User: The target is a CENP-V/GFA domain-containing protein from a Gammaproteobacteria bacterium.

Target sequence: MADQVQGRCLCGAVTFETDAVPTAQILCYCSDCQSVSGGPAYAAYLVPLANVALLSGEVSAFTVTAESGRQNTRKFCTQCGSRVWAEIPELSMASVSGFALPRGHFRPEGLHRAGNAPDWCVLDERLPAFPPEA

Starting nanobody: QVQLVESGGGLVQAGGSLRLSCAASGFTNGFNFMYWYRQAPGKEREWVAAIIAIDDDTEYADSVKGRFTISRDNAKNTVYLQMNSLKPEDTAVYYCYVYYNGHYWGQGTQVTVSA

A model of the two together, with the target as the first chain:
């Protein structure tokens, strides 16, 4: 009845389920997201926190306090280390790893903090940026 | 079809205030990226303020920081621009812009600040 999509970590030990239609999808270039991904941006698939359901496996957690003062708790597979989602309880939101979802499901709608992109990184000019580039 | 209607522009003396509104309709979900732009005579359109709906994070052009505030009404799909301490150089047509499977612009509202 409700449209859902399943995701998994790299090794498959962690599986989870969330909304097939996200609240938002962004490429985030902030420094924390770069550290977590090991790349210029992180693919953030945003859904209500209550709509992420762990189906199998075990996750570990790491919490930072963002500059906003909000807690951000990142969840990783205990076996392979892959990030599967992050939780931001003050906003009642989760940021699911877009590439933990089936191939092709993640489709970004905007660029967050694109000014932090390395100078070698080519940005998709068809997408809006926050903040705007001009 | 997505439609954006700005209102609230007008003539005001320097140092005064105005509040602009942008009412959005014609979509099934809320907007996530909402912006105010402006265009003065003979100049290119420039961004003024932006808000991301998920966490109400805001950004401002340096020329308006501390004077303008962008906000939204969660229930009405309306974004606002509160403009305080207005200067003659703020004179422009102000446009609402949203991204919703494409780029949508309102028709604009004139703000004129007299010396």

How does this design sit?

Advisor: None of these binders has been made or tested; structures and outcomes alike are computed. Numbering runs sequentially along each chain, without an antibody scheme.

The nanobody's Phe33, Ala50, Ile52, Asp57 and Glu59 surround target Phe130, and the acidic pair also forms salt bridges with target Arg113. Binder Tyr35 lies along the target's Pro128, Ala129 and Pro132, hydrogen-bonding to the Ala129 backbone.

User: What does leucine in place of Ile54, in CDR2, do?

Advisor: It is expected to reduce affinity. The pose shifts, and the side chain leaves target Leu46 and Met93 for Ile26 and Cys28. Both residues are hydrophobic, so shape probably matters.

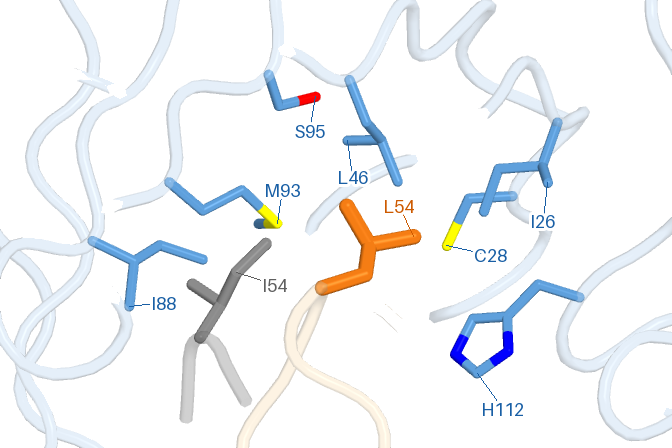
Leucine (orange) in place of Ile54 (gray, overlaid on the new pose), with target residues in blue, including Ile26, Cys28, Leu46 and Met93. These views use one predicted model apiece and draw its polar contacts as dashes; the description keeps to bonds found in a majority of the models.

User: And tyrosine in place of Thr58, in CDR2?

Advisor: This is a poorer predicted binder. Threonine only grazes target Phe130, and the variant cannot be placed reliably. So marginal a contact does not explain why.

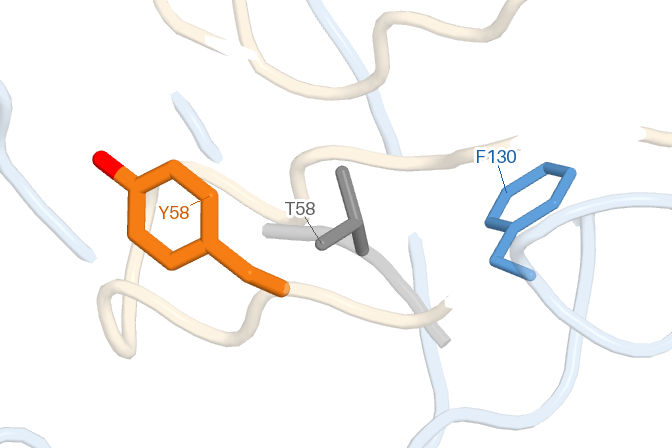
Tyrosine in place of Thr58, with target Phe130.

User: What about glutamate in place of Ile54?

Advisor: That brings a predicted loss. The nanobody sits differently, with glutamate against target Ile26 and Cys28 instead of Leu46 and Met93. A charge plausibly suits this greasy patch badly.

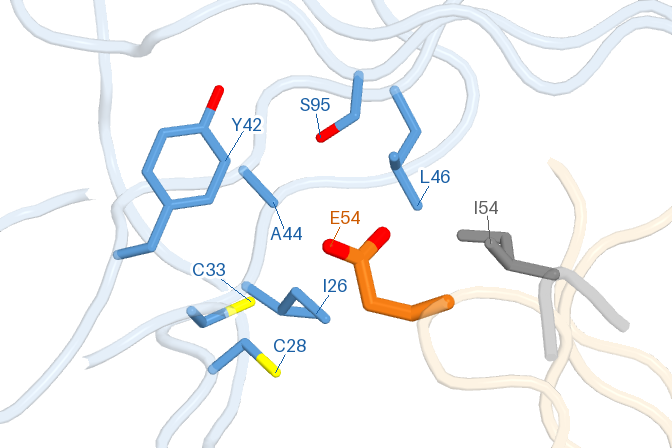
Glutamate in place of Ile54, with target Ile26, Cys28 and Leu46.

User: Phenylalanine in place of Ile51, in CDR2?

Advisor: The change is expected to reduce affinity. Isoleucine merely brushes target Phe130, and the variant's pose is uncertain. This position usually faces into the nanobody, so a ring might distort the loop.

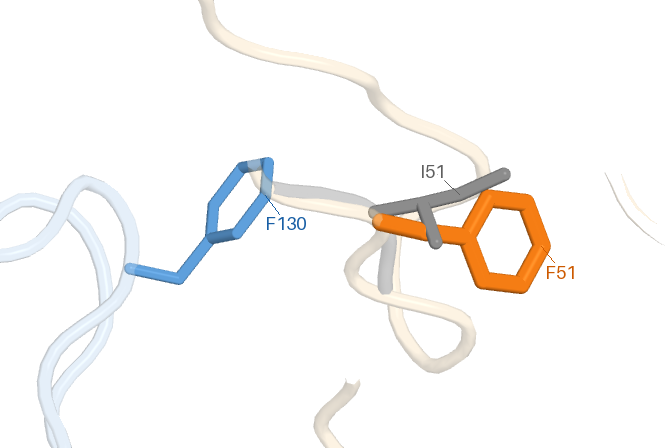
Phenylalanine in place of Ile51, with target Phe130.

User: Suppose we combine proline in place of Phe33, serine in place of Tyr35 and asparagine in place of Asp55?

Advisor: The predicted loss is large, and no dependable pose emerges. In CDR1, Phe33 normally meets target Ile26, Gly110 and Phe130, while Tyr35 holds the Ala129 backbone. In CDR2, Asp55 touches target Leu91. Removing both rings probably strips away much of the contact surface, but no single change can be blamed.

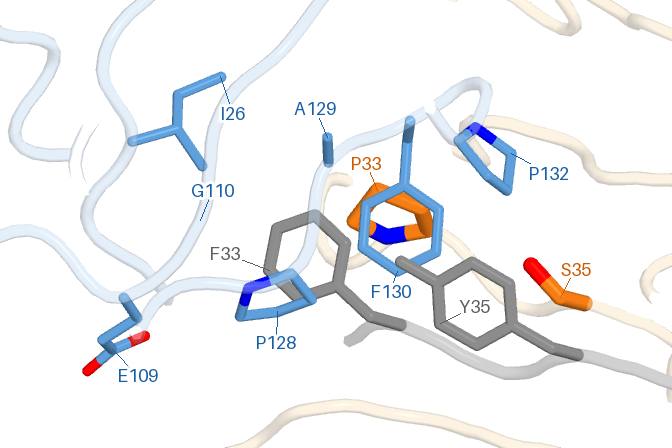
Proline in place of Phe33 and serine in place of Tyr35, with target Ile26, Ala129, Phe130 and Pro132.

User: How about serine in place of Asp57, in CDR2?

Advisor: Predicted affinity is about unchanged, so the starting design remains the current lead. Serine still touches target Phe130, but the salt bridges to Arg113 disappear, including the one from binder Glu59. They may contribute little here, perhaps because water competes for the charges.

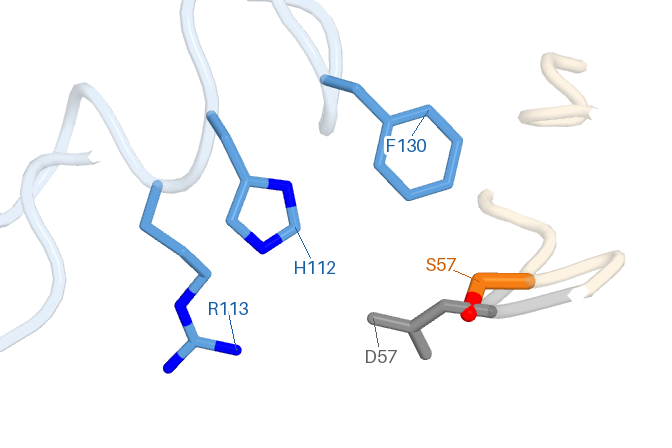
Serine in place of Asp57, with target Arg113 and Phe130.

User: Histidine in place of Tyr35?

Advisor: It makes a poorer predicted binder. In an altered pose, histidine touches only target Pro131, giving up Pro128, Ala129 and Pro132. The shorter ring presumably cannot reproduce tyrosine's hydrogen bond to the Ala129 backbone.

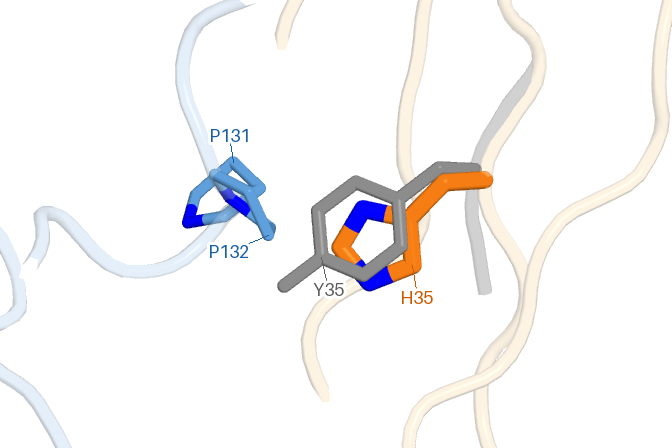
Histidine in place of Tyr35, with target Pro131 and Pro132.

User: What happens with leucine in place of Asn32, tryptophan in place of Ile54 and lysine in place of Tyr99 together?

Advisor: They give a predicted gain, and this variant becomes the current lead.

In CDR1, Leu32 trades asparagine's contact with target Ala24 and hydrogen bond to the Thr23 backbone for contacts with Ile26 and Glu109. Trp54 keeps target Leu46, drops Met93 and adds Ala24 and Ile26, a hydrophobic surface suited to a broad ring. In CDR3, Tyr99 touches target Glu109 and Pro128, whereas the flexible lysine runs along Arg126, Leu127 and Pro128 and hydrogen-bonds to the Glu125 backbone.

Other binder residues adjust too: Asp55 gains a backbone hydrogen bond with target Arg70, and Phe33 exchanges target Ile26 for Ala129. The credit belongs to the set as a whole.

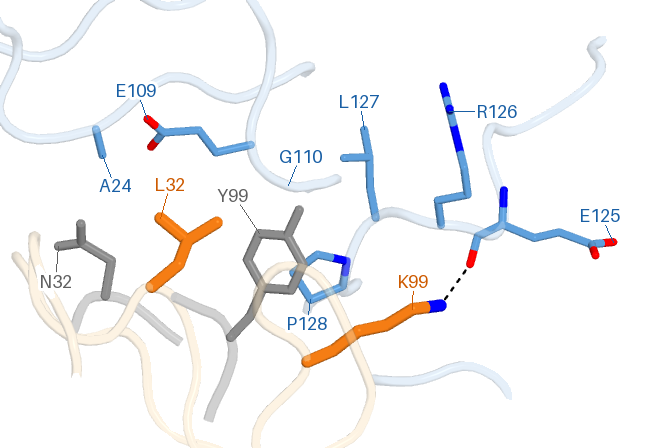
Lysine in place of Tyr99 and leucine in place of Asn32, with target Ala24, Glu109 and Glu125 through Pro128.

User: On that lead, what does arginine in place of Phe33 do?

Advisor: It is expected to reduce affinity sharply, and the pose becomes unreliable. Phenylalanine rests against target Pro128, Ala129 and Phe130, a nonpolar stretch that probably cannot accommodate a buried charge.

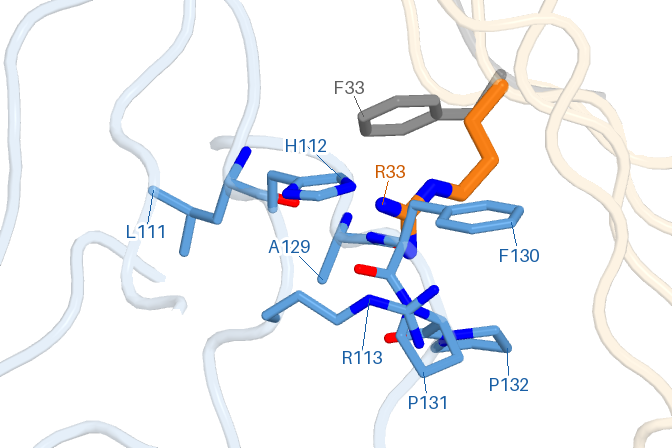
Arginine in place of Phe33, with target Arg113, Ala129 and Phe130.

User: Methionine in place of Tyr35?

Advisor: A large predicted loss follows, with no trustworthy placement. Tyrosine hydrogen-bonds to the target's Ala129 backbone and leans on Pro132. Methionine offers neither the hydroxyl nor the flat ring.

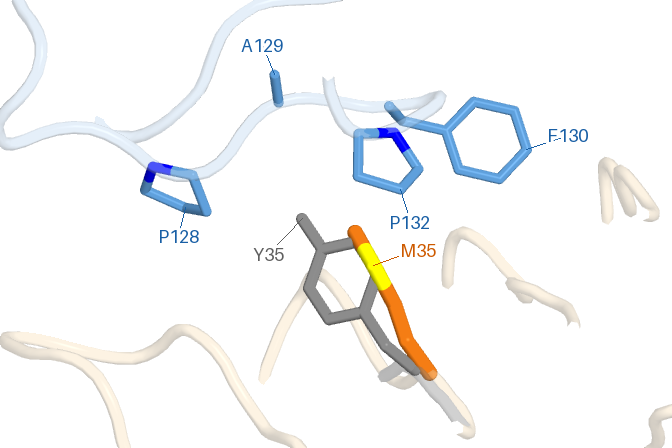
Methionine in place of Tyr35, with target Ala129 and Pro132.

User: And isoleucine in place of Tyr35?

Advisor: This is a much poorer predicted binder, also lacking a credible pose. Its short, branched side chain cannot donate a hydrogen bond to target Ala129. Together, the changes here suggest that tyrosine's reach, ring and hydroxyl work as a package.

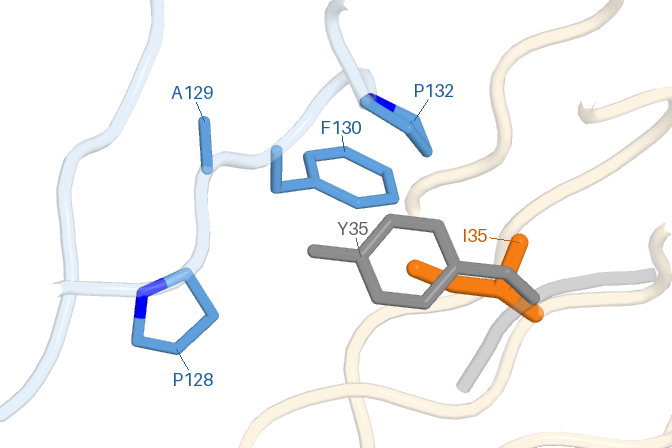
Isoleucine in place of Tyr35, with target Ala129 and Pro132.

User: What about isoleucine in place of Ala53, in CDR2?

Advisor: It is expected to enhance affinity and joins the current lead. Neither residue touches the target consistently, so contacts do not explain the result. Isoleucine might steady the loop.

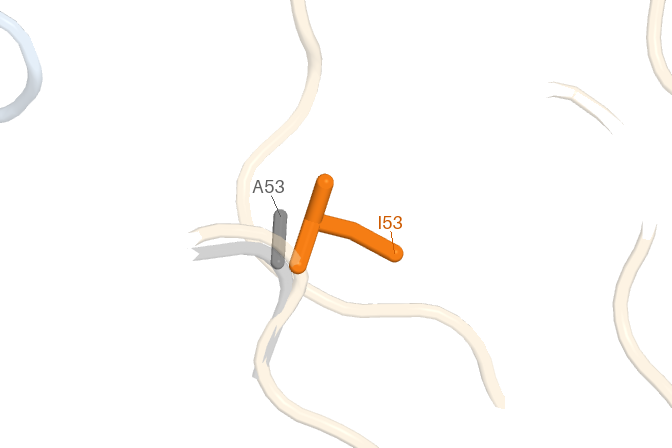
Isoleucine in place of Ala53, with no target residue close enough to show.

User: Lysine in place of Ala50, in CDR2?

Advisor: The predicted loss is large, and the nanobody's placement is left in doubt. Alanine's methyl group sits against target Phe130, where a long, charged side chain probably has no room.

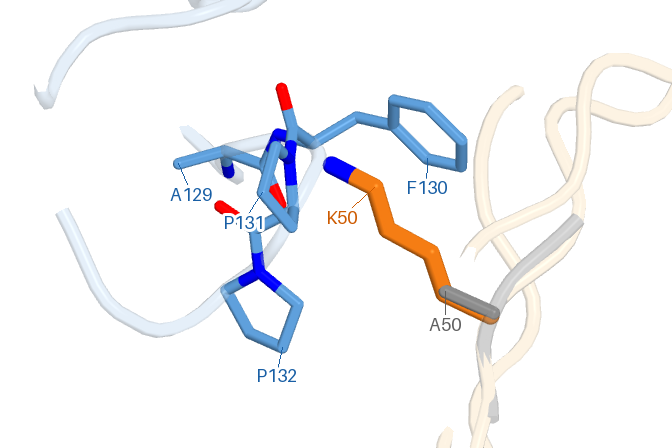
Lysine in place of Ala50, with target Ala129 through Pro132.

User: Phenylalanine in place of Trp54?

Advisor: The prediction is essentially level, so tryptophan stays. Phenylalanine keeps target Ala24 and Leu46 but loses Ile26, suggesting that the smaller ring covers enough of this patch.

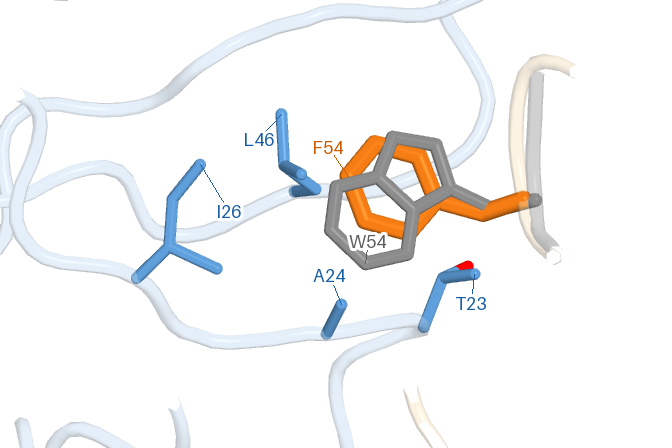
Phenylalanine in place of Trp54, with target Ala24, Ile26 and Leu46.

User: How does lysine in place of Glu59, in CDR2, fare?

Advisor: It is a far poorer predicted binder. Glutamate pairs with target Arg113 and touches Phe130 and Pro131; lysine retains only Pro131. Binder Asp55 also loses its backbone hydrogen bond with target Arg70. Since an earlier variant tolerates losing the salt bridge, repulsion from Arg113 may be the greater problem.

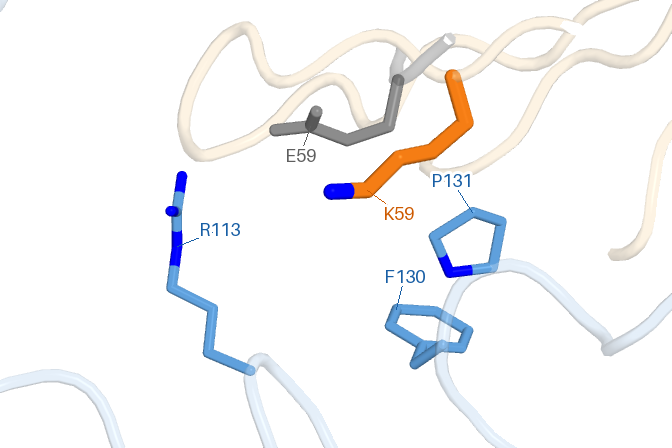
Lysine in place of Glu59, with target Arg113, Phe130 and Pro131.

User: And lysine in place of Tyr100, in CDR3?

Advisor: That gives a predicted gain and is carried into the current lead. Neither side chain makes a lasting contact with the target, so the contacts leave the reason open.

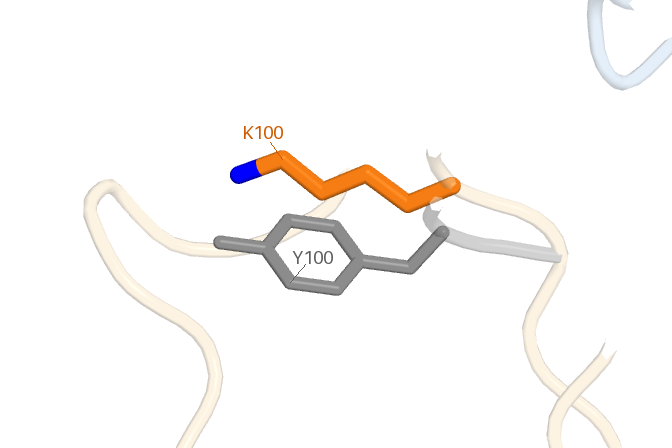
Lysine in place of Tyr100, with no target residue close enough to show.

User: Glutamate in place of Asp57?

Advisor: Predicted affinity hardly moves, and aspartate stays. In this lead, aspartate only skims target Arg113 and Phe130. The longer glutamate forms a salt bridge with Arg113, hydrogen-bonds to His112 and rests on Phe130. As with serine, different contacts need not mean a different outcome.

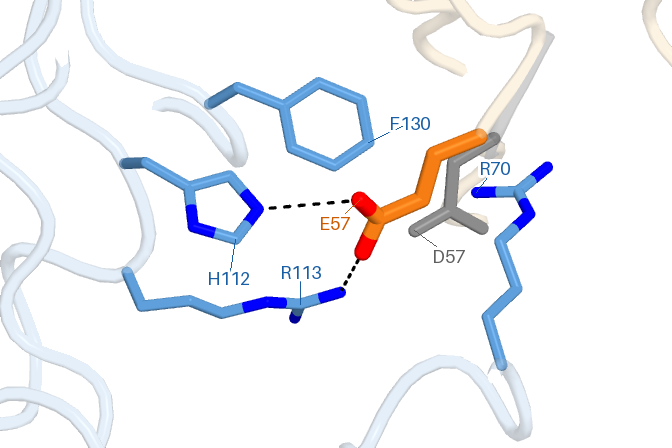
Glutamate in place of Asp57, with target His112, Arg113 and Phe130.

User: Which design is best overall, and what does this target want?

Advisor: The best carries Leu32, Ile53, Trp54, Lys99 and Lys100. It is a far better predicted binder than the start, with a confidently modelled interface.

Final sequence: QVQLVESGGGLVQAGGSLRLSCAASGFTNGFLFMYWYRQAPGKEREWVAAIIIWDDDTEYADSVKGRFTISRDNAKNTVYLQMNSLKPEDTAVYYCYVKKNGHYWGQGTQVTVSA

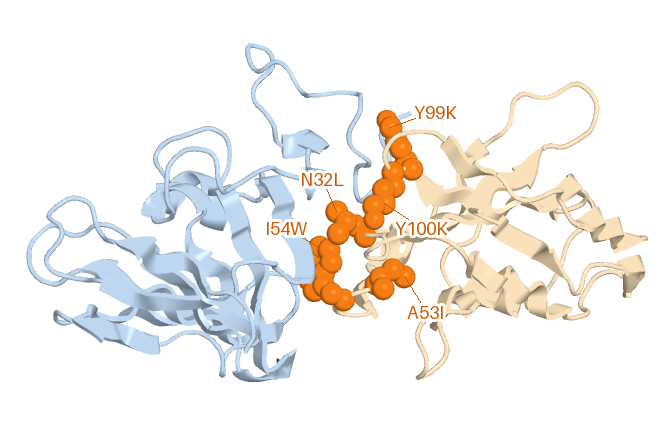
The whole final complex, with the target pale blue, the binder pale orange and side chains that differ from the start as orange spheres.

The predictions favor a close, largely nonpolar fit around the target's Pro128 to Pro132 loop. On the binder, that means a ring at Phe33, Tyr35 with its hydrogen bond to the target backbone, and a small residue at Ala50, supported by Ile52 and framework Trp47.

They also favor tryptophan or phenylalanine at binder position 54 against target Leu46, and Glu59 facing target Arg113. Leu32 and Lys99 extend the interface, though their individual worth is unknown. Ile53 and Lys100 are favored without steady target contacts, while position 57 is tolerant.

The predictions argue against positive charge at binder positions 33, 50 and 59, leucine or glutamate at 54, bulky rings at 51 and 58, and replacing Tyr35.